# Side-chain replacements in a minibinder against a PaaI family thioesterase

The target was a PaaI family thioesterase from Sphingomonadales.

Target sequence: MDRVRTYGHGGALGISYVDHGPDWCMLSLPYDDRLVAGRDGVLASGPIVSLMDMATSLSLWVKLGRFRPQATLDLRIDYLRPARPGAAIVGRGECYGITRSVGFTRGIAHDGDPGDPVAHVSATFMFTDAG

Starting binder sequence: QLFPALARAFEEAARARSEDEARRIGRDFLREHPEDLPPPVPRSEAELDEYLALRARRGASPVEAVRALFLLIIVNDGYPLVELVDASADDLR

A model of the two together, with the target as the first chain:
């Protein structure tokens, strides 16, 4: 009678796991016509925000080796260019710093060539548990 | 309910010291939660072995492969989307 919050917002967008390292995580957002903005085939920015929020959040978990509950303090995305129509977007997030209460991350999104990114991301998270 | 167990398993896997321990953690999780795991997540020991072999061909240690399994589960079914909190000065008052 109470609606349970579903896990799987990444599943609804088709976001899938690609790989991770000690302080980074890489995810993929498949192309889907339903996610384009308007008539020109350009992918909407909302799914890319979700992709990068997840990739940078997970980079903290892999760095820590455990889950800590967290809230996004700030997430900034600089869009450099539109993604090519029909291309999947790869997001790579990495943790470059952790304090007692705050995780610092950055990342890129690209449509096939990480040397030619679609967006740069910077994100800061506050750990909401006692530590 | 899946997420608390998943978080514990991820932490256990991150601390595993041997291939056998990592495989045990993966197997035990799959046995305890068989109906909560959607494709493409492995749902049997045979599928788990195939997944781990695939990761090994790409250079993953068994510990890294089991960690990757739990990240796959988090991303594809169990990851809670954390609400964005704009921590501007007004929001922190």
């Amino acid at each position: 009678m109470d609606r349970v919050r579903t896990y799987g917002h990444g599943g609804a967008l088709g976001i899938s796991y690609v790989d991770h390292g000690p302080d980074w995580c890489m995810l993929s957002l498949p192309y889907d016509d339903r996610l384009v903005a308007g008539r020109d085939g350009v992918l909407a920015s909302g799914p890319i925000v979700s992709l990068m929020d997840m990739a940078t959040s997970l980079s903290l978990w892999v760095k820590l080796g455990r889950f800590r509950p967290q809230a996004t303090l700030d997430l900034r995305i600089d869009y450099l260019r539109p993604a090519r129509p029909g291309a999947a977007i790869v997001g790579r997030g990495e943790c470059y710093g952790i304090t007692r209460s705050v995780g610092f991350t950055r990342g890129i999104a690209h449509d096939g060539d990480p040397g030619d990114p679609v967006a740069h991301v910077s994100a800061t998270f506050m750990f909401t548990d006692a530590g | 309910q899946l997420f608390p167990a998943l978080a514990r398993a991820f932490e256990e896997a991150a601390r595993a010291r041997s291939e056998d321990e990592a495989r045990r953690i993966g197997r035990d999780f799959l046995r305890e939660h068989p109906e909560d795991l959607p494709p493409p997540v492995p749902r049997s020991e045979a599928e788990l072995d195939e997944y781990l072999a695939l990761r090994a061909r790409r250079g993953a240690s068994p510990v890294e492969a089991v960690r990757a399994l739990f990240l796959l589960i988090i991303v594809n079914d169990g990851y809670p989307l954390v609400e964005l909190v704009d921590a501007s000065a007004d929001d922190l008052r």

All structures and outcomes came from computational prediction, not from an assay.

## Helix 5 and the hydrophobic contacts of helices 1 and 4

The first design combined p.Tyr79Lys and p.Leu84Val in binder helix 5 and scored level with the starting sequence, which remained the parent, the best design so far. Tyr79 had only grazed target Tyr7 and Met54, while Lys79 and both residues at position 84 made no lasting contact, so there was probably little to lose.

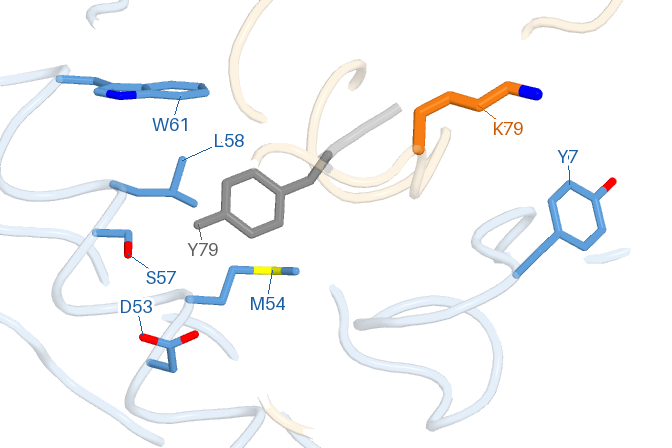
Binder p.Tyr79Lys near target Tyr7 and Met54, with the old side chain gray, the new one orange and target residues blue. Only one of the repeated predictions is pictured each time, with dashes for its possible hydrogen bonds; the text counts only contacts that most of the models share.

With p.Ala7Ser in helix 1 and p.Val75Gly in helix 4, predicted affinity fell sharply. Ala7 had rested on target Phe67, and Val75 among target Ile15, Ser16, Tyr17, Leu27 and Met54. The new binder could not be placed reliably. Removing the valine side chain plausibly emptied a hydrophobic site, although the serine may have contributed.

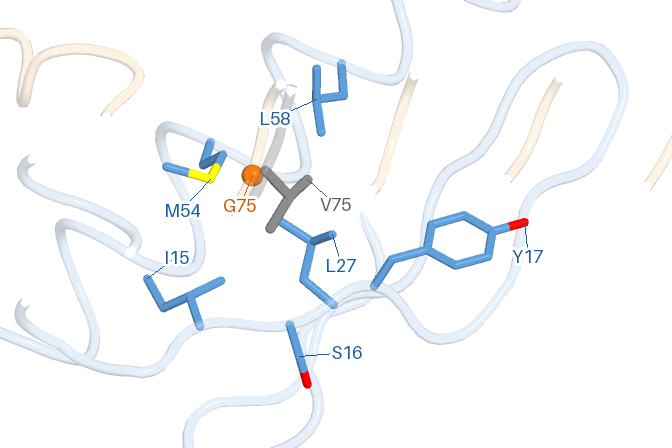
Binder p.Val75Gly among target Ile15, Tyr17, Leu27 and Met54.

The helix 1 pair p.Phe3Tyr and p.Phe10Leu scored far below the parent. Phe3 had lain against target Trp61 and Phe67, and Phe10 against target Trp61, Val62, Gly65 and Arg66. No dependable binding geometry emerged. An added hydroxyl, a lost ring or both may have spoiled the aromatic packing.

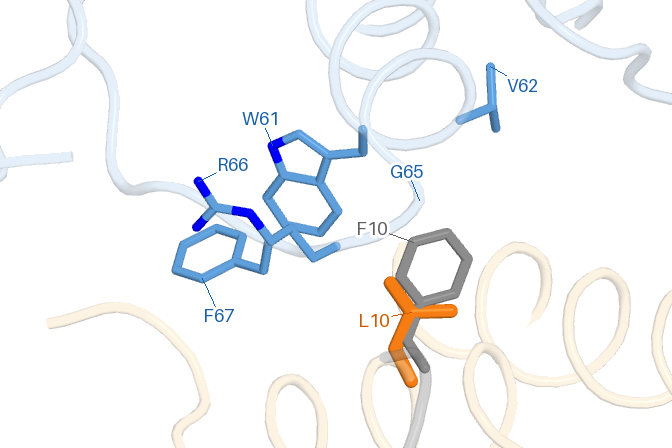
Binder p.Phe10Leu beside target Trp61, Val62, Gly65 and Arg66.

## Helix 4 near target His20

The replacement p.Ala68Gly was computed to be favorable and was carried forward. Ala68 had packed against target Tyr17, whereas glycine only brushed Tyr17 and His20. Binder Arg67 gained a hydrogen bond to the backbone of target Val62, so losing the methyl group may have let the helix settle more comfortably.

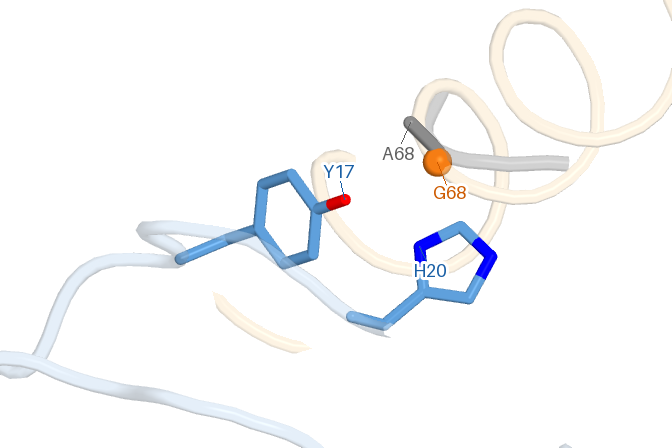
Binder p.Ala68Gly next to target Tyr17 and His20.

At the neighboring position, p.Arg67Glu was predicted to boost binding and joined the parent. The bond to target Val62 gave way to one with target His20, whose imidazole can donate a hydrogen bond to a carboxylate. The binder also shifted: its Asn76 met target Ser16 and bonded to the Tyr17 backbone, while its Leu81 left target His9. Both new bonds may have helped.

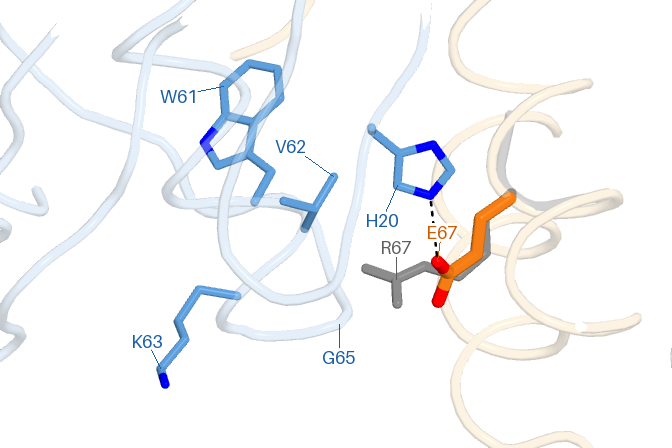
Binder p.Arg67Glu with target His20, Val62 and Lys63.

## Contacts around target Arg66 and Met54

In helix 1, p.Glu11Asn gave a design expected to be a much weaker binder. Asparagine kept the packing against target Arg66 and added a hydrogen bond to the backbone of target Phe67, but the binder moved and its Phe10 lost target Gly65. The new bond may have come at the expense of better packing.

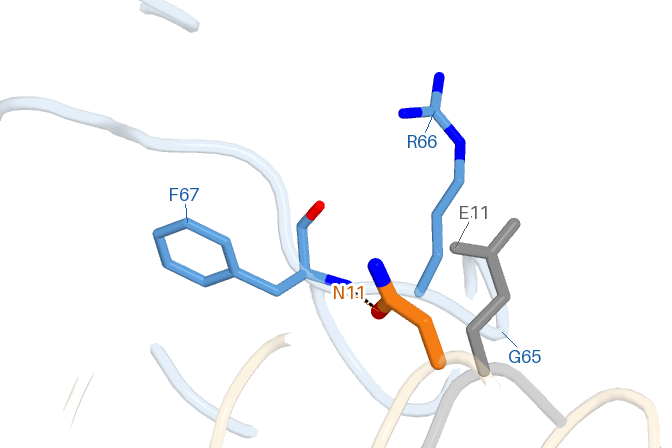
Binder p.Glu11Asn alongside target Gly65, Arg66 and Phe67.

At the same site, p.Glu11Ser left predicted affinity essentially unchanged and was not kept. Serine still lay against target Arg66 despite a shift in pose, suggesting that a negative charge was not required here.

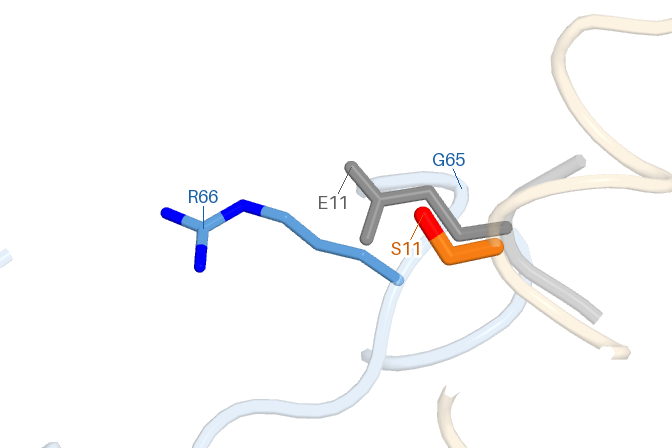
Binder p.Glu11Ser alongside target Gly65 and Arg66.

The helix 5 replacement p.Leu81Phe was computed to be neutral, and the parent stood. Leucine had touched target Met54 and Trp61; the ring touched Met54 and His9. As the binder moved, its Val75 lost target Tyr17 and its Asn76 lost target Ser16 and Tyr17. The larger side chain apparently just traded contacts.

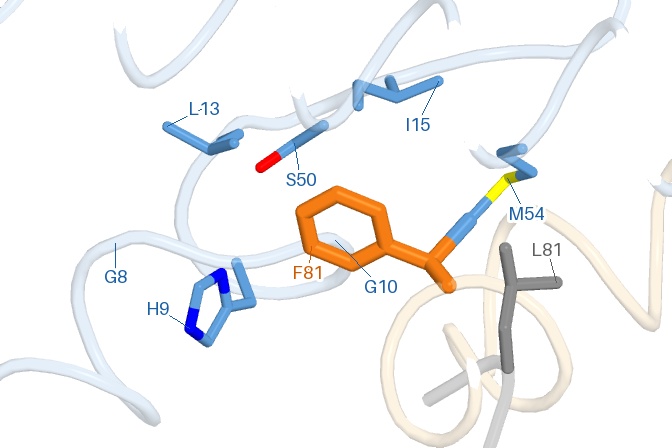
Binder p.Leu81Phe near target His9 and Met54, with the old binder superimposed on the new pose.

In helix 4, p.Val75Tyr was predicted to diminish binding greatly. Tyrosine retained target Tyr17, Leu27 and Met54 and reached Leu58, but gave up Ile15 and Ser16. The pose changed, and binder Asn76 lost its packing and hydrogen bond. The site seemed better suited to a compact, branched side chain than to a long ring with a polar tip.

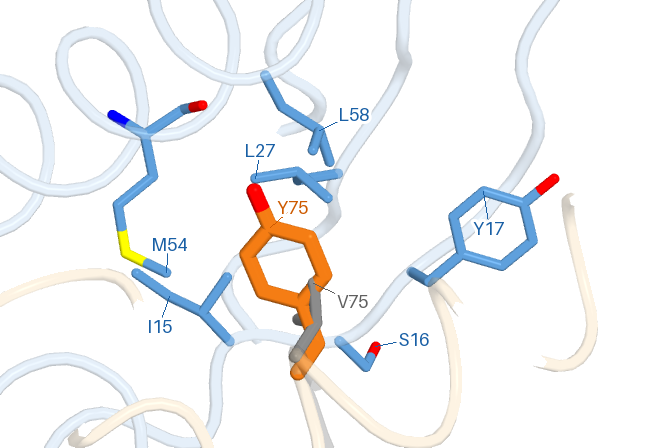
Binder p.Val75Tyr among target Tyr17, Leu27, Met54 and Leu58.

Back in helix 1, p.Glu11Met scored on a par with the parent and was set aside. Methionine leaned on target Arg66 as glutamate had. Since both a small polar and a long nonpolar residue were tolerated, the asparagine penalty probably reflected its particular geometry more than size or charge.

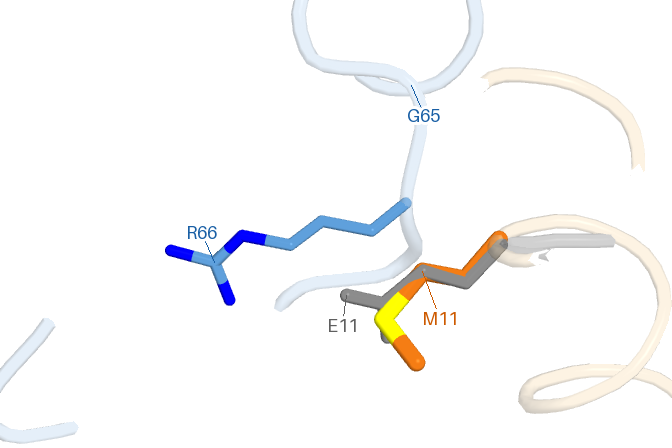
Binder p.Glu11Met beside target Gly65 and Arg66.

## The target strand from Ser16 to His20 and its surroundings

Predicted affinity fell with p.Arg55Leu in helix 3. Arginine had formed a salt bridge with target Asp19 and a hydrogen bond with target Tyr17; leucine can make neither and found no stable partner. In the shifted pose, binder Asn76 also lost its contacts. New ones, from binder Val75 and Leu81 to target Gly11 and Gly8 respectively, apparently did not compensate.

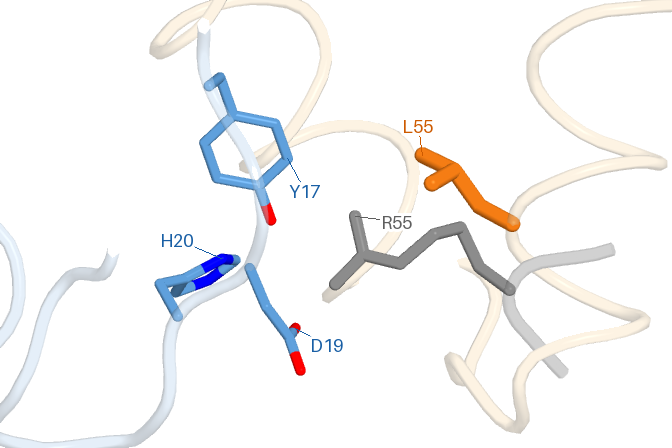
Binder p.Arg55Leu opposite target Tyr17, Asp19 and His20.

The helix 4 replacement p.Leu72Phe made no appreciable difference to predicted binding, so leucine stayed. Either side chain packed against target Tyr17. The binder moved and its Arg55 and Asn76 lost their hydrogen bonds to that tyrosine, which suggested that those bonds were dispensable or that the ring offset them.

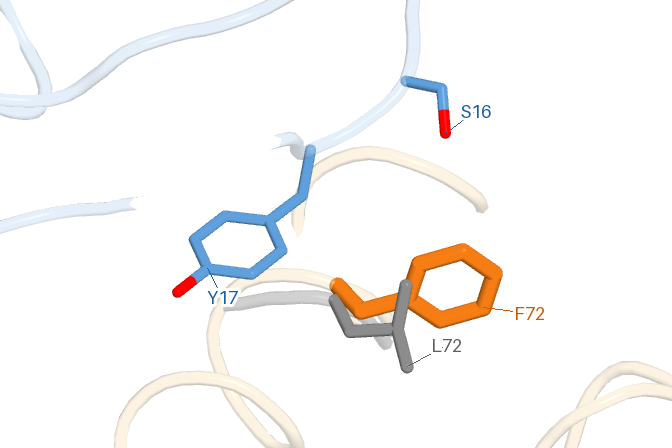
Binder p.Leu72Phe next to target Ser16 and Tyr17.

A design pairing p.Glu67Gly in helix 4 with p.Tyr79Trp in helix 5 scored below the parent. Glycine lost the hydrogen bond to target His20 and only skimmed it. Trp79 lightly touched target Tyr7, where Tyr79 had made no consistent contact. The lost bond was the likelier cause, though neither replacement was tested alone.

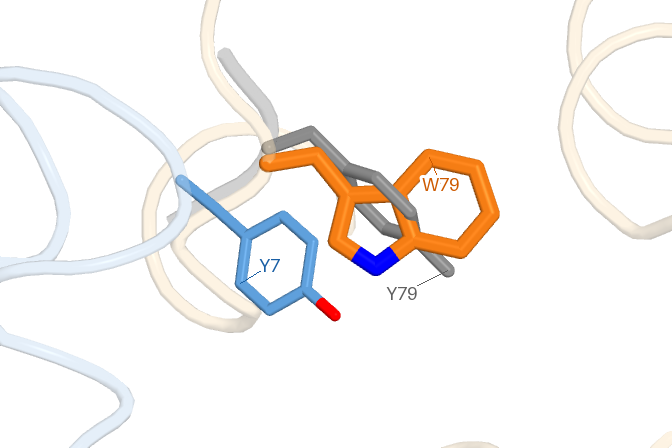
Binder p.Tyr79Trp near target Tyr7.

Together, p.Asn76Ser in helix 4 and p.Ser88Ala in the C-terminal loop were computed to be neutral and were not retained. Ser76 lacked the asparagine's contacts with target Ser16 and the Tyr17 backbone, and binder Val75 slid off target Leu27. Position 88, previously free, grazed target Gln70 and Thr128. Asn76 therefore seemed inessential.

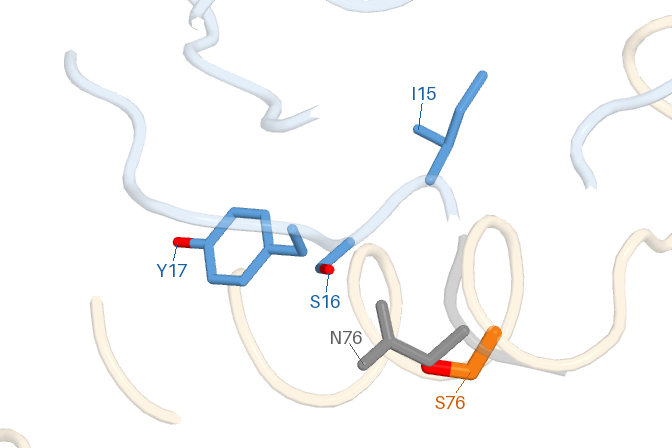
Binder p.Asn76Ser along target Ile15, Ser16 and Tyr17.

## Helix 4 between target Trp61 and Asp19

Predicted affinity held steady with p.Ile74Trp in helix 4 and p.Asp86Ala in the C-terminal loop, leaving the parent in place. Ile74 had contacted target Phe67, whereas tryptophan lay on target Leu58 and Trp61; position 86 had no regular partner either way. Binder Leu71 and Leu81 gained packing while Val75 and Asn76 lost some, and these changes may have canceled.

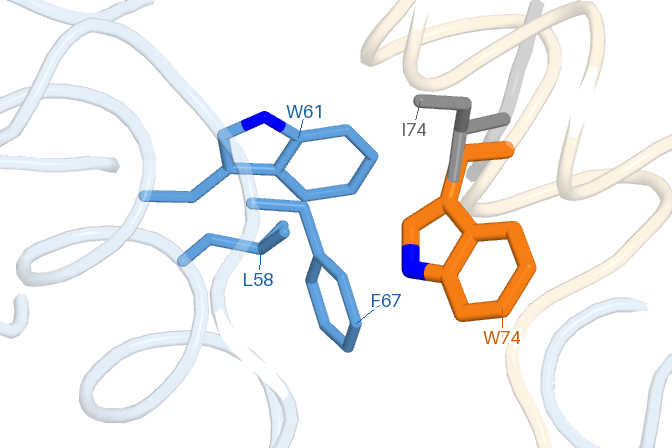
Binder p.Ile74Trp with target Leu58, Trp61 and Phe67.

The design carrying p.Gln1Ser at the N-terminus and p.Glu64His in helix 4 was expected to be a stronger binder and became the parent. Glu64 had only brushed target His20 and Pro22. Histidine packed against His20 and hydrogen-bonded to its backbone and to target Asp19, although binder Arg55 lost its bond to target Tyr17 and binder Asn76 left target Ser16. Position 1 made no lasting contact before or after, so His64 offered the more plausible explanation, but its effect was not isolated.

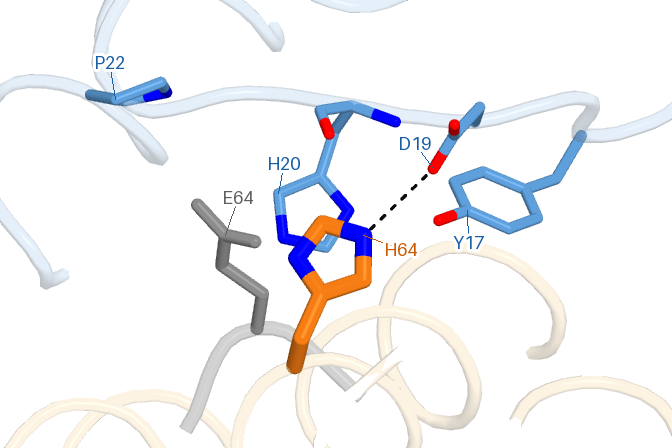
Binder p.Glu64His near target Asp19, His20 and Pro22.

The helix 4 pair p.Leu71Thr and p.Ile74Ser was computed to be highly unfavorable. Leu71 had nestled among target Tyr17, His20 and Val62, and Ile74 against target Trp61. With both shortened and made polar, the binder had no reliable placement, probably because the helix had lost much of its hydrophobic face.

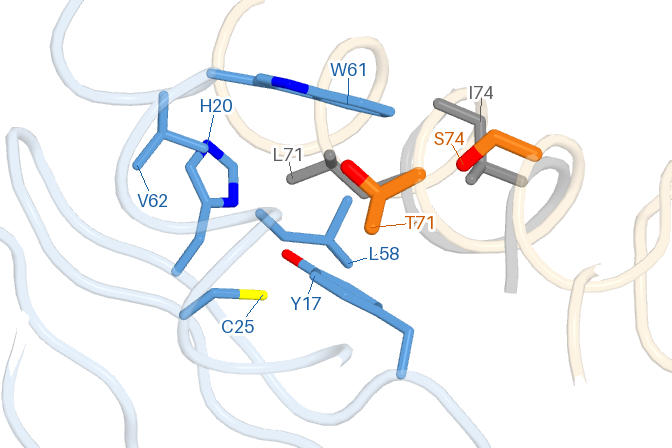
Binder p.Leu71Thr and p.Ile74Ser, superimposed on the parent's pose, near target Tyr17, His20, Trp61 and Val62.

Combining the reversion p.His64Glu with p.Leu72Ala gave a design that scored about level with the parent and was not adopted. Glu64 lost the histidine's hydrogen bonds and only grazed target His20, while Ala72 still reached target Tyr17 in a shifted pose. The contacts did not explain this tolerance, which left the importance of His64 in doubt.

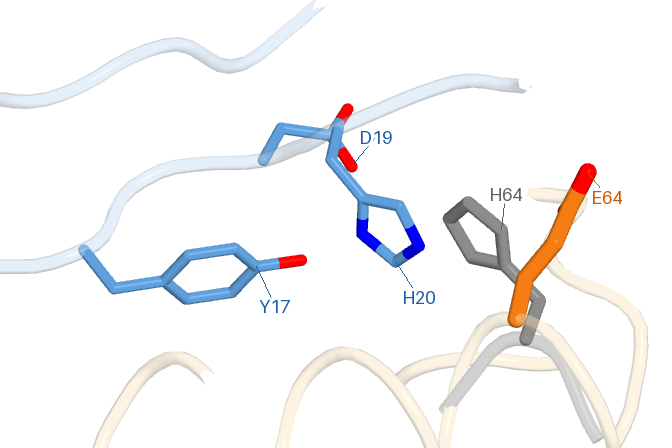
Binder p.His64Glu near target Tyr17, Asp19 and His20.

## The interface as a whole

The best design carried p.Gln1Ser, p.Glu64His, p.Arg67Glu and p.Ala68Gly. It scored far above the starting binder, and its confidently predicted interface also included a salt bridge from binder Asp91 to target Arg3.

Final binder sequence: SLFPALARAFEEAARARSEDEARRIGRDFLREHPEDLPPPVPRSEAELDEYLALRARRGASPVHAVEGLFLLIIVNDGYPLVELVDASADDLR

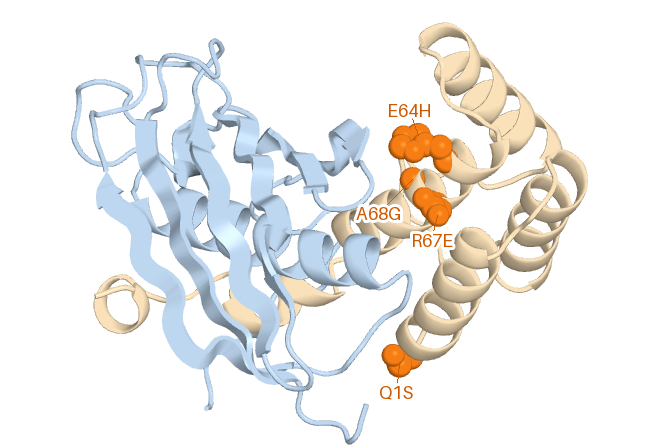
The final complex, with the target pale blue, the binder pale orange and side chains that differ from the start as orange spheres.

The predictions favored a binder with two hydrophobic surfaces. Helix 1 presented aromatic Phe3 and Phe10 to the target patch around Trp61. Helix 4 presented nonpolar Leu71 and Ile74 to target Tyr17, Trp61 and Val62, and compact Val75 to target Ile15, Leu27 and Met54. Except at position 75, this evidence came from paired replacements.

Beside this core, the predictions favored glycine at binder position 68 and polar partners for the target strand: binder Arg55 for target Asp19, binder Glu67 for target His20 and, less certainly, binder His64 for both. Binder positions 72, 76 and 81 accepted the alternatives tried. The changes to avoid were smaller or more polar residues across the hydrophobic surfaces, tyrosine at 75, asparagine at 11, and loss of the charged side chain at 55 or, probably, 67.